Scientist: Which surface does this antibody Fv cover on the RNA-binding protein from Negativicoccus succinicivorans?

The target is: MLTNQQKKFLQKLAMNIDPVVQIGKNGLEDTVIESARKAIAKRELIKVKIHQNSPAEKEETMNVLASALHAEKVQQIGGTGVFFRAKEKDSKIELPES

The starting Fv is: VH: QITLKESGPTLVKPTQTLTLTCTFSGFSLTNSHIEVSWIRQPPGKALEWLASIHPYFNNSNNPSLKSRLTVTKDTSKNQVVLTMTNMDPVDTATYYCARSNFVNGSSWTFDIWGQGTLVTVSS VL: DIQMTQSPSSLSTSVGDRVTITCRASQDIYDLFAWYQQKPGKAPKLLIYAVSNLQSGVASRFSGSGSGTDFTFTISSLQPEDVATYFCQQDFSRPLTFGQGTKLEIK

Folding the sequences together gives this model.
Amino acid sequence: MLTNQQKKFLQKLAMNIDPVVQIGKNGLEDTVIESARKAIAKRELIKVKIHQNSPAEKEETMNVLASALHAEKVQQIGGTGVFFRAKEKDSKIELPES
Amino acid sequence: QITLKESGPTLVKPTQTLTLTCTFSGFSLTNSHIEVSWIRQPPGKALEWLASIHPYFNNSNNPSLKSRLTVTKDTSKNQVVLTMTNMDPVDTATYYCARSNFVNGSSWTFDIWGQGTLVTVSS
Amino acid sequence: DIQMTQSPSSLSTSVGDRVTITCRASQDIYDLFAWYQQKPGKAPKLLIYAVSNLQSGVASRFSGSGSGTDFTFTISSLQPEDVATYFCQQDFSRPLTFGQGTKLEIK
């Protein structure tokens, strides 16, 4: 569970990363989830973009995605979500101590 | 208490269509963190995932079985139904329904299983 | 499809012994991996998810480790009630696939 300080740290890191996964009208298809899993396992911190859907559907989709990734949703602004999951070994992102 | 139970015929002839029902309680298939899946196990062999159904995403079916599988849900009855066409003796197996809970476990792992039902396909 | 290959196929050992079972995936599955126990005539029971996380209610003598393609399941001190078949599973990519199982018996 991330502290508020750790979330803010990760949000800062995420400001300059591009979305690595795009979600279209069909939502979280198997291939979308698989792509996100590959990306977060490699990068620890990823950005995901949903292009079309109601605000309620966007929030629900991002919450389901966070669970499917075993990740914390660090931020969601409109159709953009930021997700974090630390590697067990060789982590490249060192979180601040709260 | 969370339970799942498989029901349907235990003996089917070759070429017939199998219909199995999974009836569950203690959770609802309106929760977007829940999937219900069908998995089978031929006697003495490995488990084989068949299909998964989610509250609002498209169903996912094992491509090795292609158009033979149909999975449907009745959320108001807490039921998921597997239909499998053109049954063959090689389809003899214990058929399970199982739950995935994205919050508690991992995404596509199965934390609660039904007891299973043995379906024998023979003439 | 991702093949999951377990070793050994069967194992016979004594109560109190340390048991080790391995599973190899045919490609990198990262940490999207689980272990199940299945007793005769019963449904599988999830023991470990995400490589090393014990499912609620699972005894602490069970553990898992590994990453990528090579995964290990350990029982630190075998108990009589641990006689079962153990299966690995990858949950990275559909179709979801399982190992062929390791039958564990007591001498």

Colleague: It covers a helical face and the adjoining loops. Every structure and binding effect here is predicted, with no binder made or tested. H: and L: mark the heavy and light chains, each numbered sequentially, and unprefixed residues are the target's.

Scientist: What does the mutant H:F57I/N58V do?

Colleague: H:Phe57 rests on Leu28 and Val64, while H:Asn58 has no steady partner. The pair is predicted to be very helpful and becomes the working design, our basis for comparison. H:Ile57 additionally reaches Asp30 and Ile33, and H:Val58 pairs its backbone with Leu28 and Asp30, suggesting a closer fit along that loop.

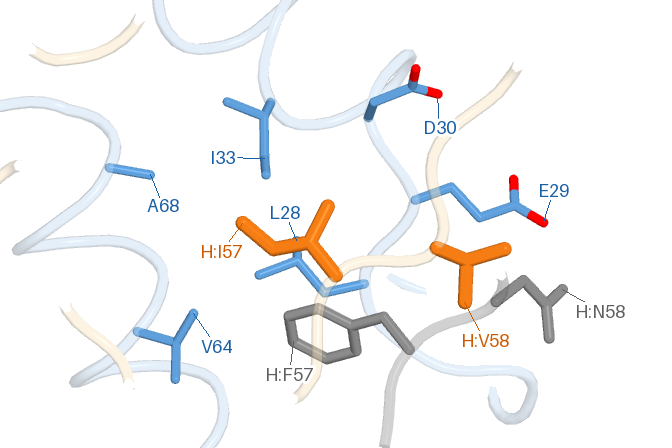
H:F57I/N58V beside Leu28, Asp30, Ile33 and Val64, with old side chains gray, new ones orange and target residues blue. These views use one predicted model apiece and draw its polar contacts as dashes; a bond that most other predictions lack is treated as absent in the text.

Scientist: And L:Y30V/D31G/S52W?

Colleague: L:Tyr30 touches Ala41, L:Asp31 forms a salt bridge with Arg85, and L:Ser52 is free. These swaps are predicted to be harmless but no better, so the working design stays. Valine still meets Ala41 and tryptophan grazes Glu88. The bridge disappears, perhaps offset by new heavy-chain packing.

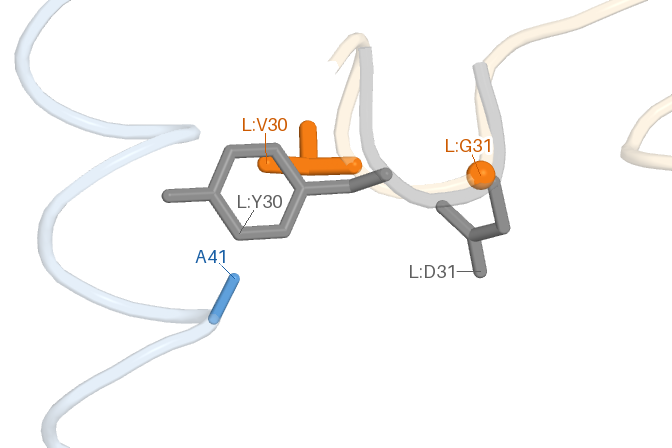
L:Y30V/D31G near Ala41, with the old binder laid onto the new pose.

Scientist: What about H:S60I with L:N53D?

Colleague: H:Ser60 hydrogen-bonds to Asp30, and L:Asn53 has no lasting contact. This mutant is predicted to be harmful. Isoleucine only leans on Asp30 and L:Asp53 finds no partner, so the lost hydrogen bonding is the likelier cause.

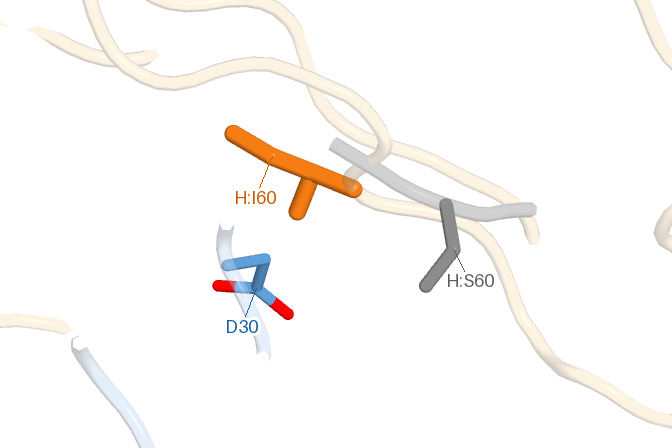
H:S60I beside Asp30.

Scientist: How does L:D31N/L32Y fare?

Colleague: L:Asp31 pairs with Arg85, and L:Leu32 lies against Arg37. The change is predicted to be helpful and joins the working design. The salt bridge goes, but L:Tyr32 covers Arg37 and His70 and hydrogen-bonds to Arg85. A ring with a polar tip seems to suit this patch.

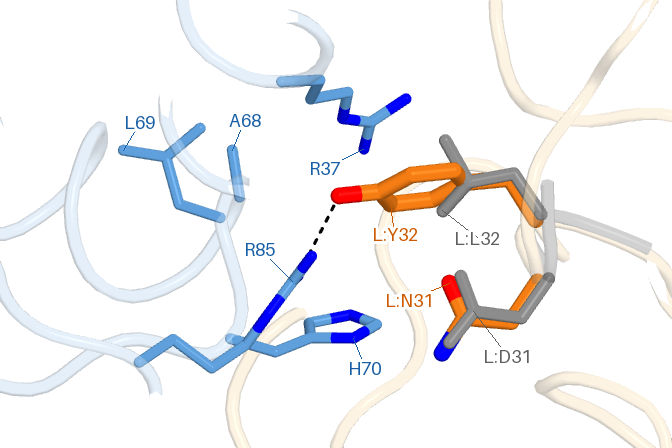
L:D31N/L32Y near Arg37, His70 and Arg85, with the old binder laid onto the new pose.

Scientist: What happens with H:G105R/S107A?

Colleague: The H:Gly105 backbone bonds to His70, and H:Ser107 bonds to Arg37. Replacing them is predicted to be harmless, with no gain to keep. Arginine preserves the backbone bond and adds packing against His70, possibly compensating for alanine only brushing Arg37.

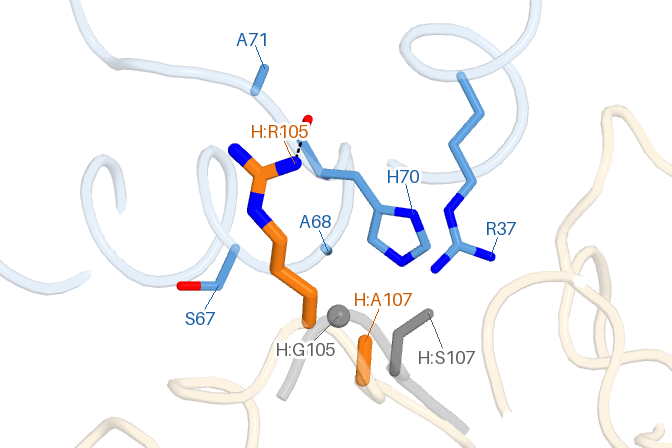
H:G105R/S107A near Arg37, Ala68 and His70.

Scientist: And H:H33N/V58P?

Colleague: H:His33 bonds to Ser67, while H:Val58 lies along Gray-free loop residues Gly27 to Glu29, pairing backbones with Leu28. The prediction is very harmful. Asparagine still bonds to Ser67, but both H:Pro58 and H:Tyr56 lack the Leu28 pairing. Proline has no amide hydrogen and restricts the backbone, which probably explains it.

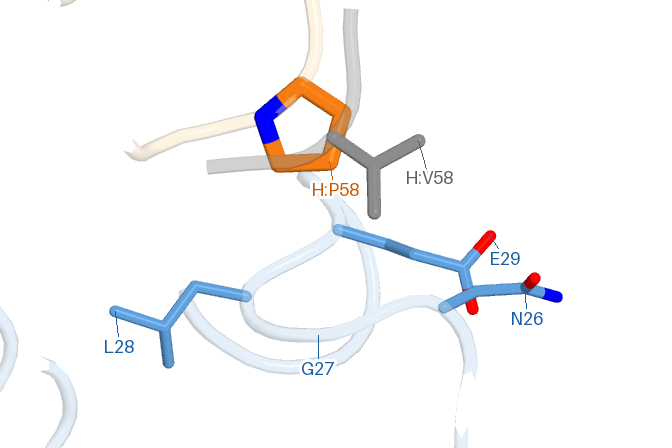
H:V58P beside Asn26, Gly27, Leu28 and Glu29.

Scientist: What does L:Q27W/F92E do?

Colleague: L:Gln27 has no steady partner, whereas L:Phe92 spans Glu34, Arg37 and Lys38. This is predicted to be severely harmful. Glutamate bridges to Arg37 and Arg85, but the pose shifts and heavy-chain contacts are lost. With L:Trp27 unengaged, the likely lesson is that charge pairing cannot replace the ring's packing.

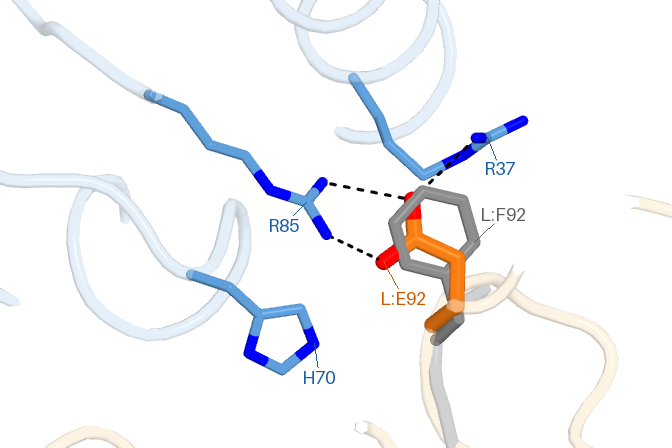
L:F92E near Arg37, His70 and Arg85, with the old binder laid onto the new pose.

Scientist: How about H:V58N/G105P?

Colleague: H:Val58 covers the Leu28 loop, and H:Gly105 bonds to His70. Together the swaps are predicted to be harmful. Proline keeps the His70 bond, while asparagine trades loop packing for hydrogen bonds and H:Tyr56 loses its Leu28 pairing. That trade may be poor, though proline could contribute.

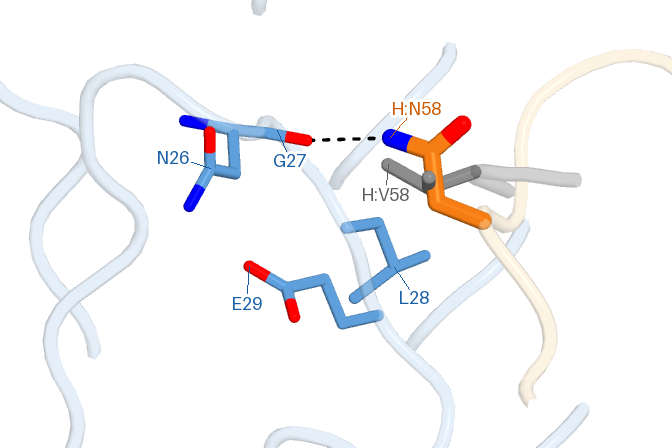
H:V58N beside Asn26, Gly27, Leu28 and Glu29.

Scientist: And H:F102I with L:Y30D?

Colleague: H:Phe102 sits on Val64 and Ser67, and L:Tyr30 on Lys38 and Ala41. Exchanging both rings is predicted to be harmful. Isoleucine retains only Ser67, and aspartate turns to Arg85. That salt bridge apparently cannot repay the lost packing.

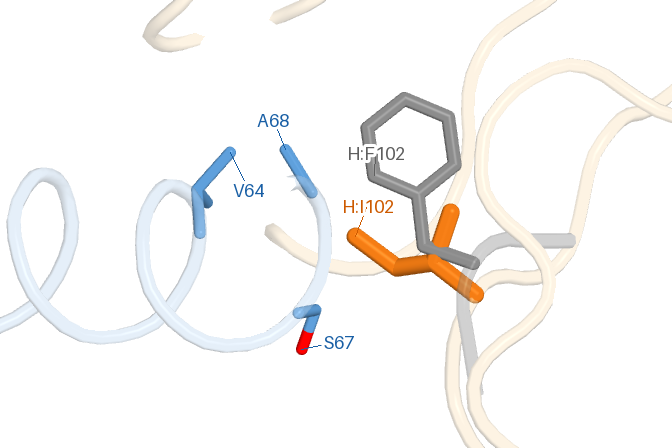
H:F102I near Val64, Ser67 and Ala68.

Scientist: What comes of H:V58I/W108R?

Colleague: H:Val58 lines the loop, and H:Trp108 touches Ile33. The mutant is predicted to be harmless, leaving the working design unchanged. Isoleucine maintains the Leu28 backbone bond, and arginine gains a salt bridge to Asp30 that may stand in for tryptophan's packing.

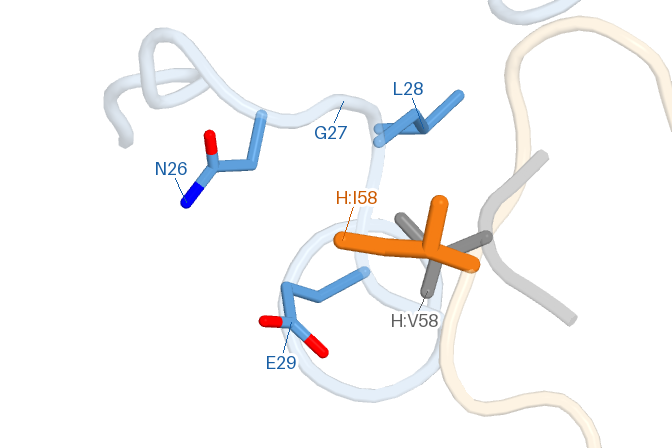
H:V58I beside Asn26, Gly27, Leu28 and Glu29.

Scientist: What about H:S32K with L:Y32Q/F92R?

Colleague: H:Ser32 bonds to Glu60, and both light-chain rings lie against Arg37 and nearby residues. The combination is predicted to be very harmful. No reliable pose emerges, so there are no new contacts to interpret. Removing both rings and adding positive charge beside a basic patch is a plausible cause.

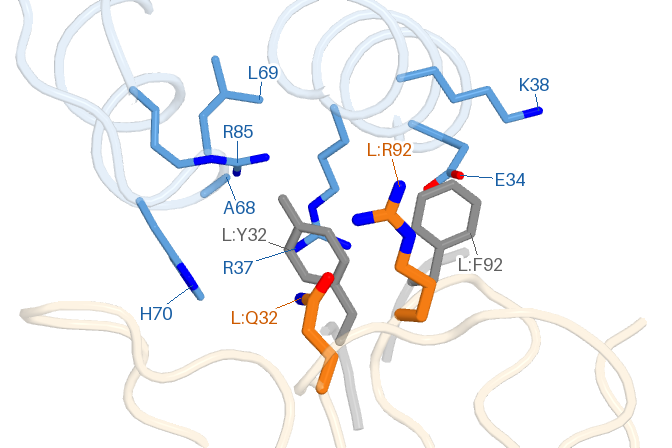
L:Y32Q/F92R with Arg37, Lys38, His70 and Arg85.

Scientist: And H:S32G with L:D91W?

Colleague: H:Ser32 bonds to Glu60, and the L:Asp91 backbone to Arg37. Here the predicted effect is harmful. Glycine gives up Glu60. Tryptophan keeps the backbone bond and presses on Arg37, but other residues lose contact with His70. Either the missing hydroxyl or the added bulk could be responsible.

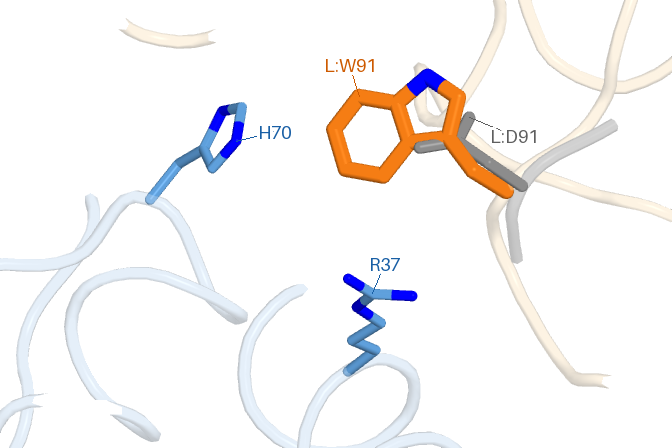
L:D91W beside Arg37 and His70.

Scientist: How does H:S106L with L:N31D/D91A fare?

Colleague: H:Ser106 skims His70, L:Asn31 is unengaged, and L:Asp91 holds Arg37 through its backbone. This set is predicted to be helpful and enters the working design. L:Asp31 restores the Arg85 bridge, while leucine and alanine keep their predecessors' contacts. H:Ser107 gains a bond to His70, and L:Tyr32 to the Leu69 backbone. These polar links may explain the gain, but no swap is isolated.

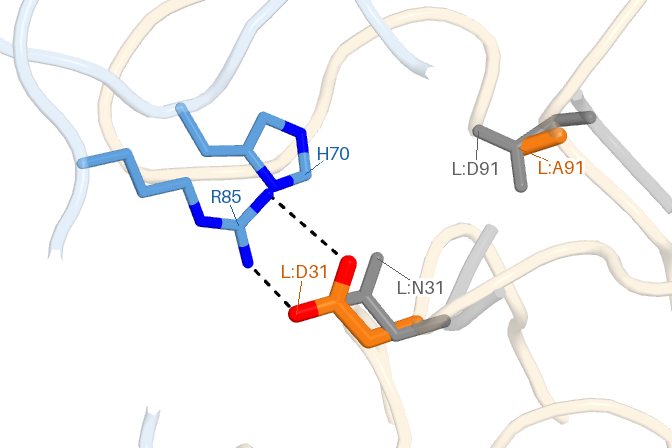
L:N31D/D91A near His70 and Arg85.

Scientist: What of H:H33T/F102L with L:F92Q?

Colleague: H:His33 now only grazes Asn63 and Ser67, H:Phe102 meets Ala68, and L:Phe92 spans Glu34, Arg37 and Lys38. The mutant is predicted to be harmful. Threonine has no steady contact, leucine makes only glancing ones, and glutamine holds just Arg37. Thinner packing is the probable cost.

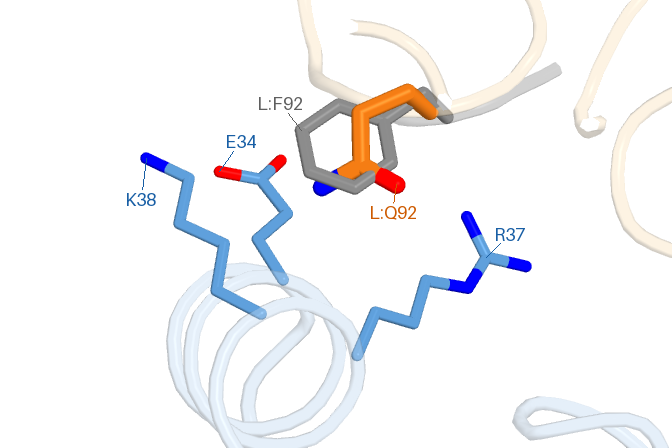
L:F92Q beside Glu34, Arg37 and Lys38.

Scientist: And H:H33N/V58Q with L:A91G?

Colleague: H:His33 is marginal, H:Val58 runs along Asn26 to Glu29, and the L:Ala91 backbone bonds to Arg37. These swaps are predicted to be harmless, and they are not carried forward. Glutamine keeps the Leu28 pairing and bonds to Asn26, while glycine still holds Arg37. Preserving those backbone bonds and some loop packing may be enough.

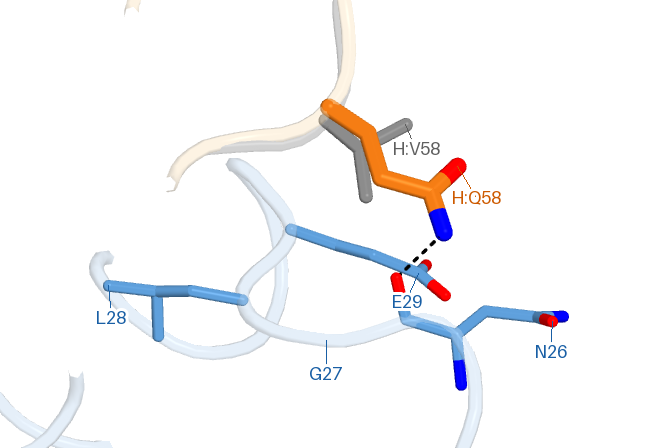
H:V58Q beside Asn26, Gly27, Leu28 and Glu29.

Scientist: What does L:D31W/F92V do?

Colleague: L:Asp31 bridges to Arg85, and L:Phe92 covers the helix around Arg37. The result is predicted to be strongly harmful. Tryptophan rests on Ala41 and Arg85, valine scarcely reaches Glu34 and Arg37, and L:Tyr32 loses His70 and Arg85. Losing both the charge pair and the ring probably loosens this whole patch.

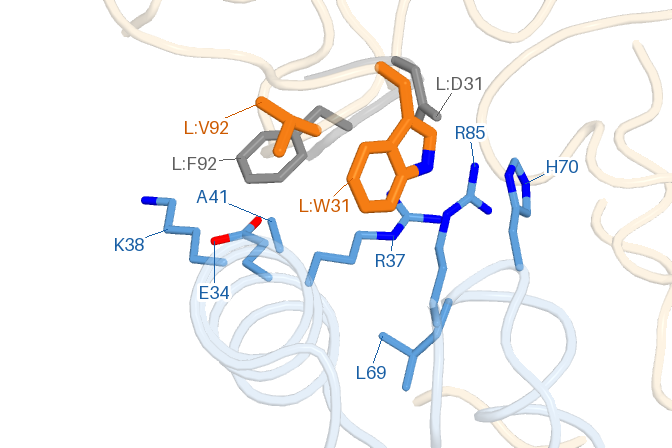
L:D31W/F92V near Glu34, Arg37, Ala41 and Arg85.

Scientist: How about L:Y32W/F92L?

Colleague: L:Tyr32 covers Arg37 and His70 and bonds to Leu69 and Arg85, while L:Phe92 spans Glu34, Arg37 and Lys38. This pair is predicted to be harmful. Tryptophan packs broadly and bonds to the Arg37 backbone but lacks tyrosine's bonds. Leucine loses Arg37, and heavy-chain contacts with Leu28 thin out. Either swap might disturb the fit.

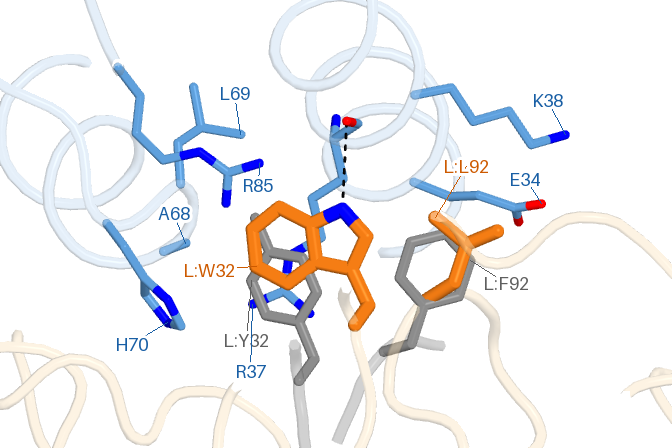
L:Y32W/F92L near Arg37, Lys38, His70 and Arg85.

Scientist: Which design comes out best overall?

Colleague: The one carrying H:F57I/N58V/S106L and L:L32Y/D91A, a combination predicted to be very helpful relative to the start, with a confidently modelled interface.

Its sequence is: VH: QITLKESGPTLVKPTQTLTLTCTFSGFSLTNSHIEVSWIRQPPGKALEWLASIHPYIVNSNNPSLKSRLTVTKDTSKNQVVLTMTNMDPVDTATYYCARSNFVNGLSWTFDIWGQGTLVTVSS VL: DIQMTQSPSSLSTSVGDRVTITCRASQDIYDYFAWYQQKPGKAPKLLIYAVSNLQSGVASRFSGSGSGTDFTFTISSLQPEDVATYFCQQAFSRPLTFGQGTKLEIK

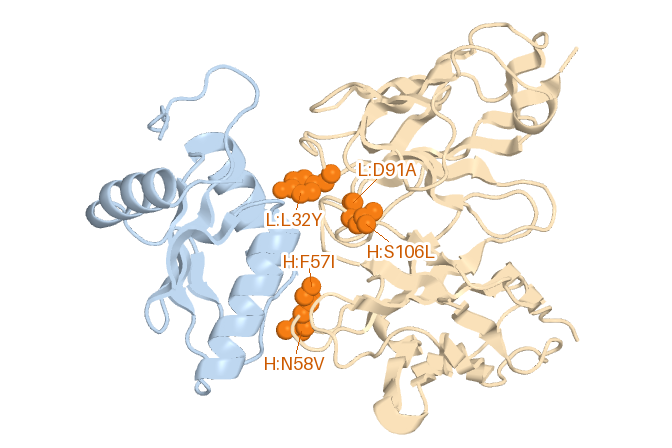
The final complex, with the target pale blue, the binder pale orange and side chains that differ from the start as orange spheres.

Scientist: So what does this target want from a binder?

Colleague: On the heavy chain, the predictions favor a branched hydrophobic H:Ile57 against Leu28, Ile33 and Val64, with H:Tyr56 and H:Val58 pairing backbones with Leu28, and a small hydrogen-bonding H:Ser60 at Asp30. Isoleucine or glutamine can replace H:Val58, whereas mutants with proline or asparagine there fare worse.

On the light chain, they favor aromatic L:Tyr32 and L:Phe92 around Arg37, acidic L:Asp31 facing Arg85, though that bridge is not essential, and a small residue such as L:Ala91. They argue against breaking the Leu28 pairing, trading light-chain rings for charges and, above all, replacing L:Phe92. Every mutant without that ring is predicted to bind worse, although each carries other swaps too.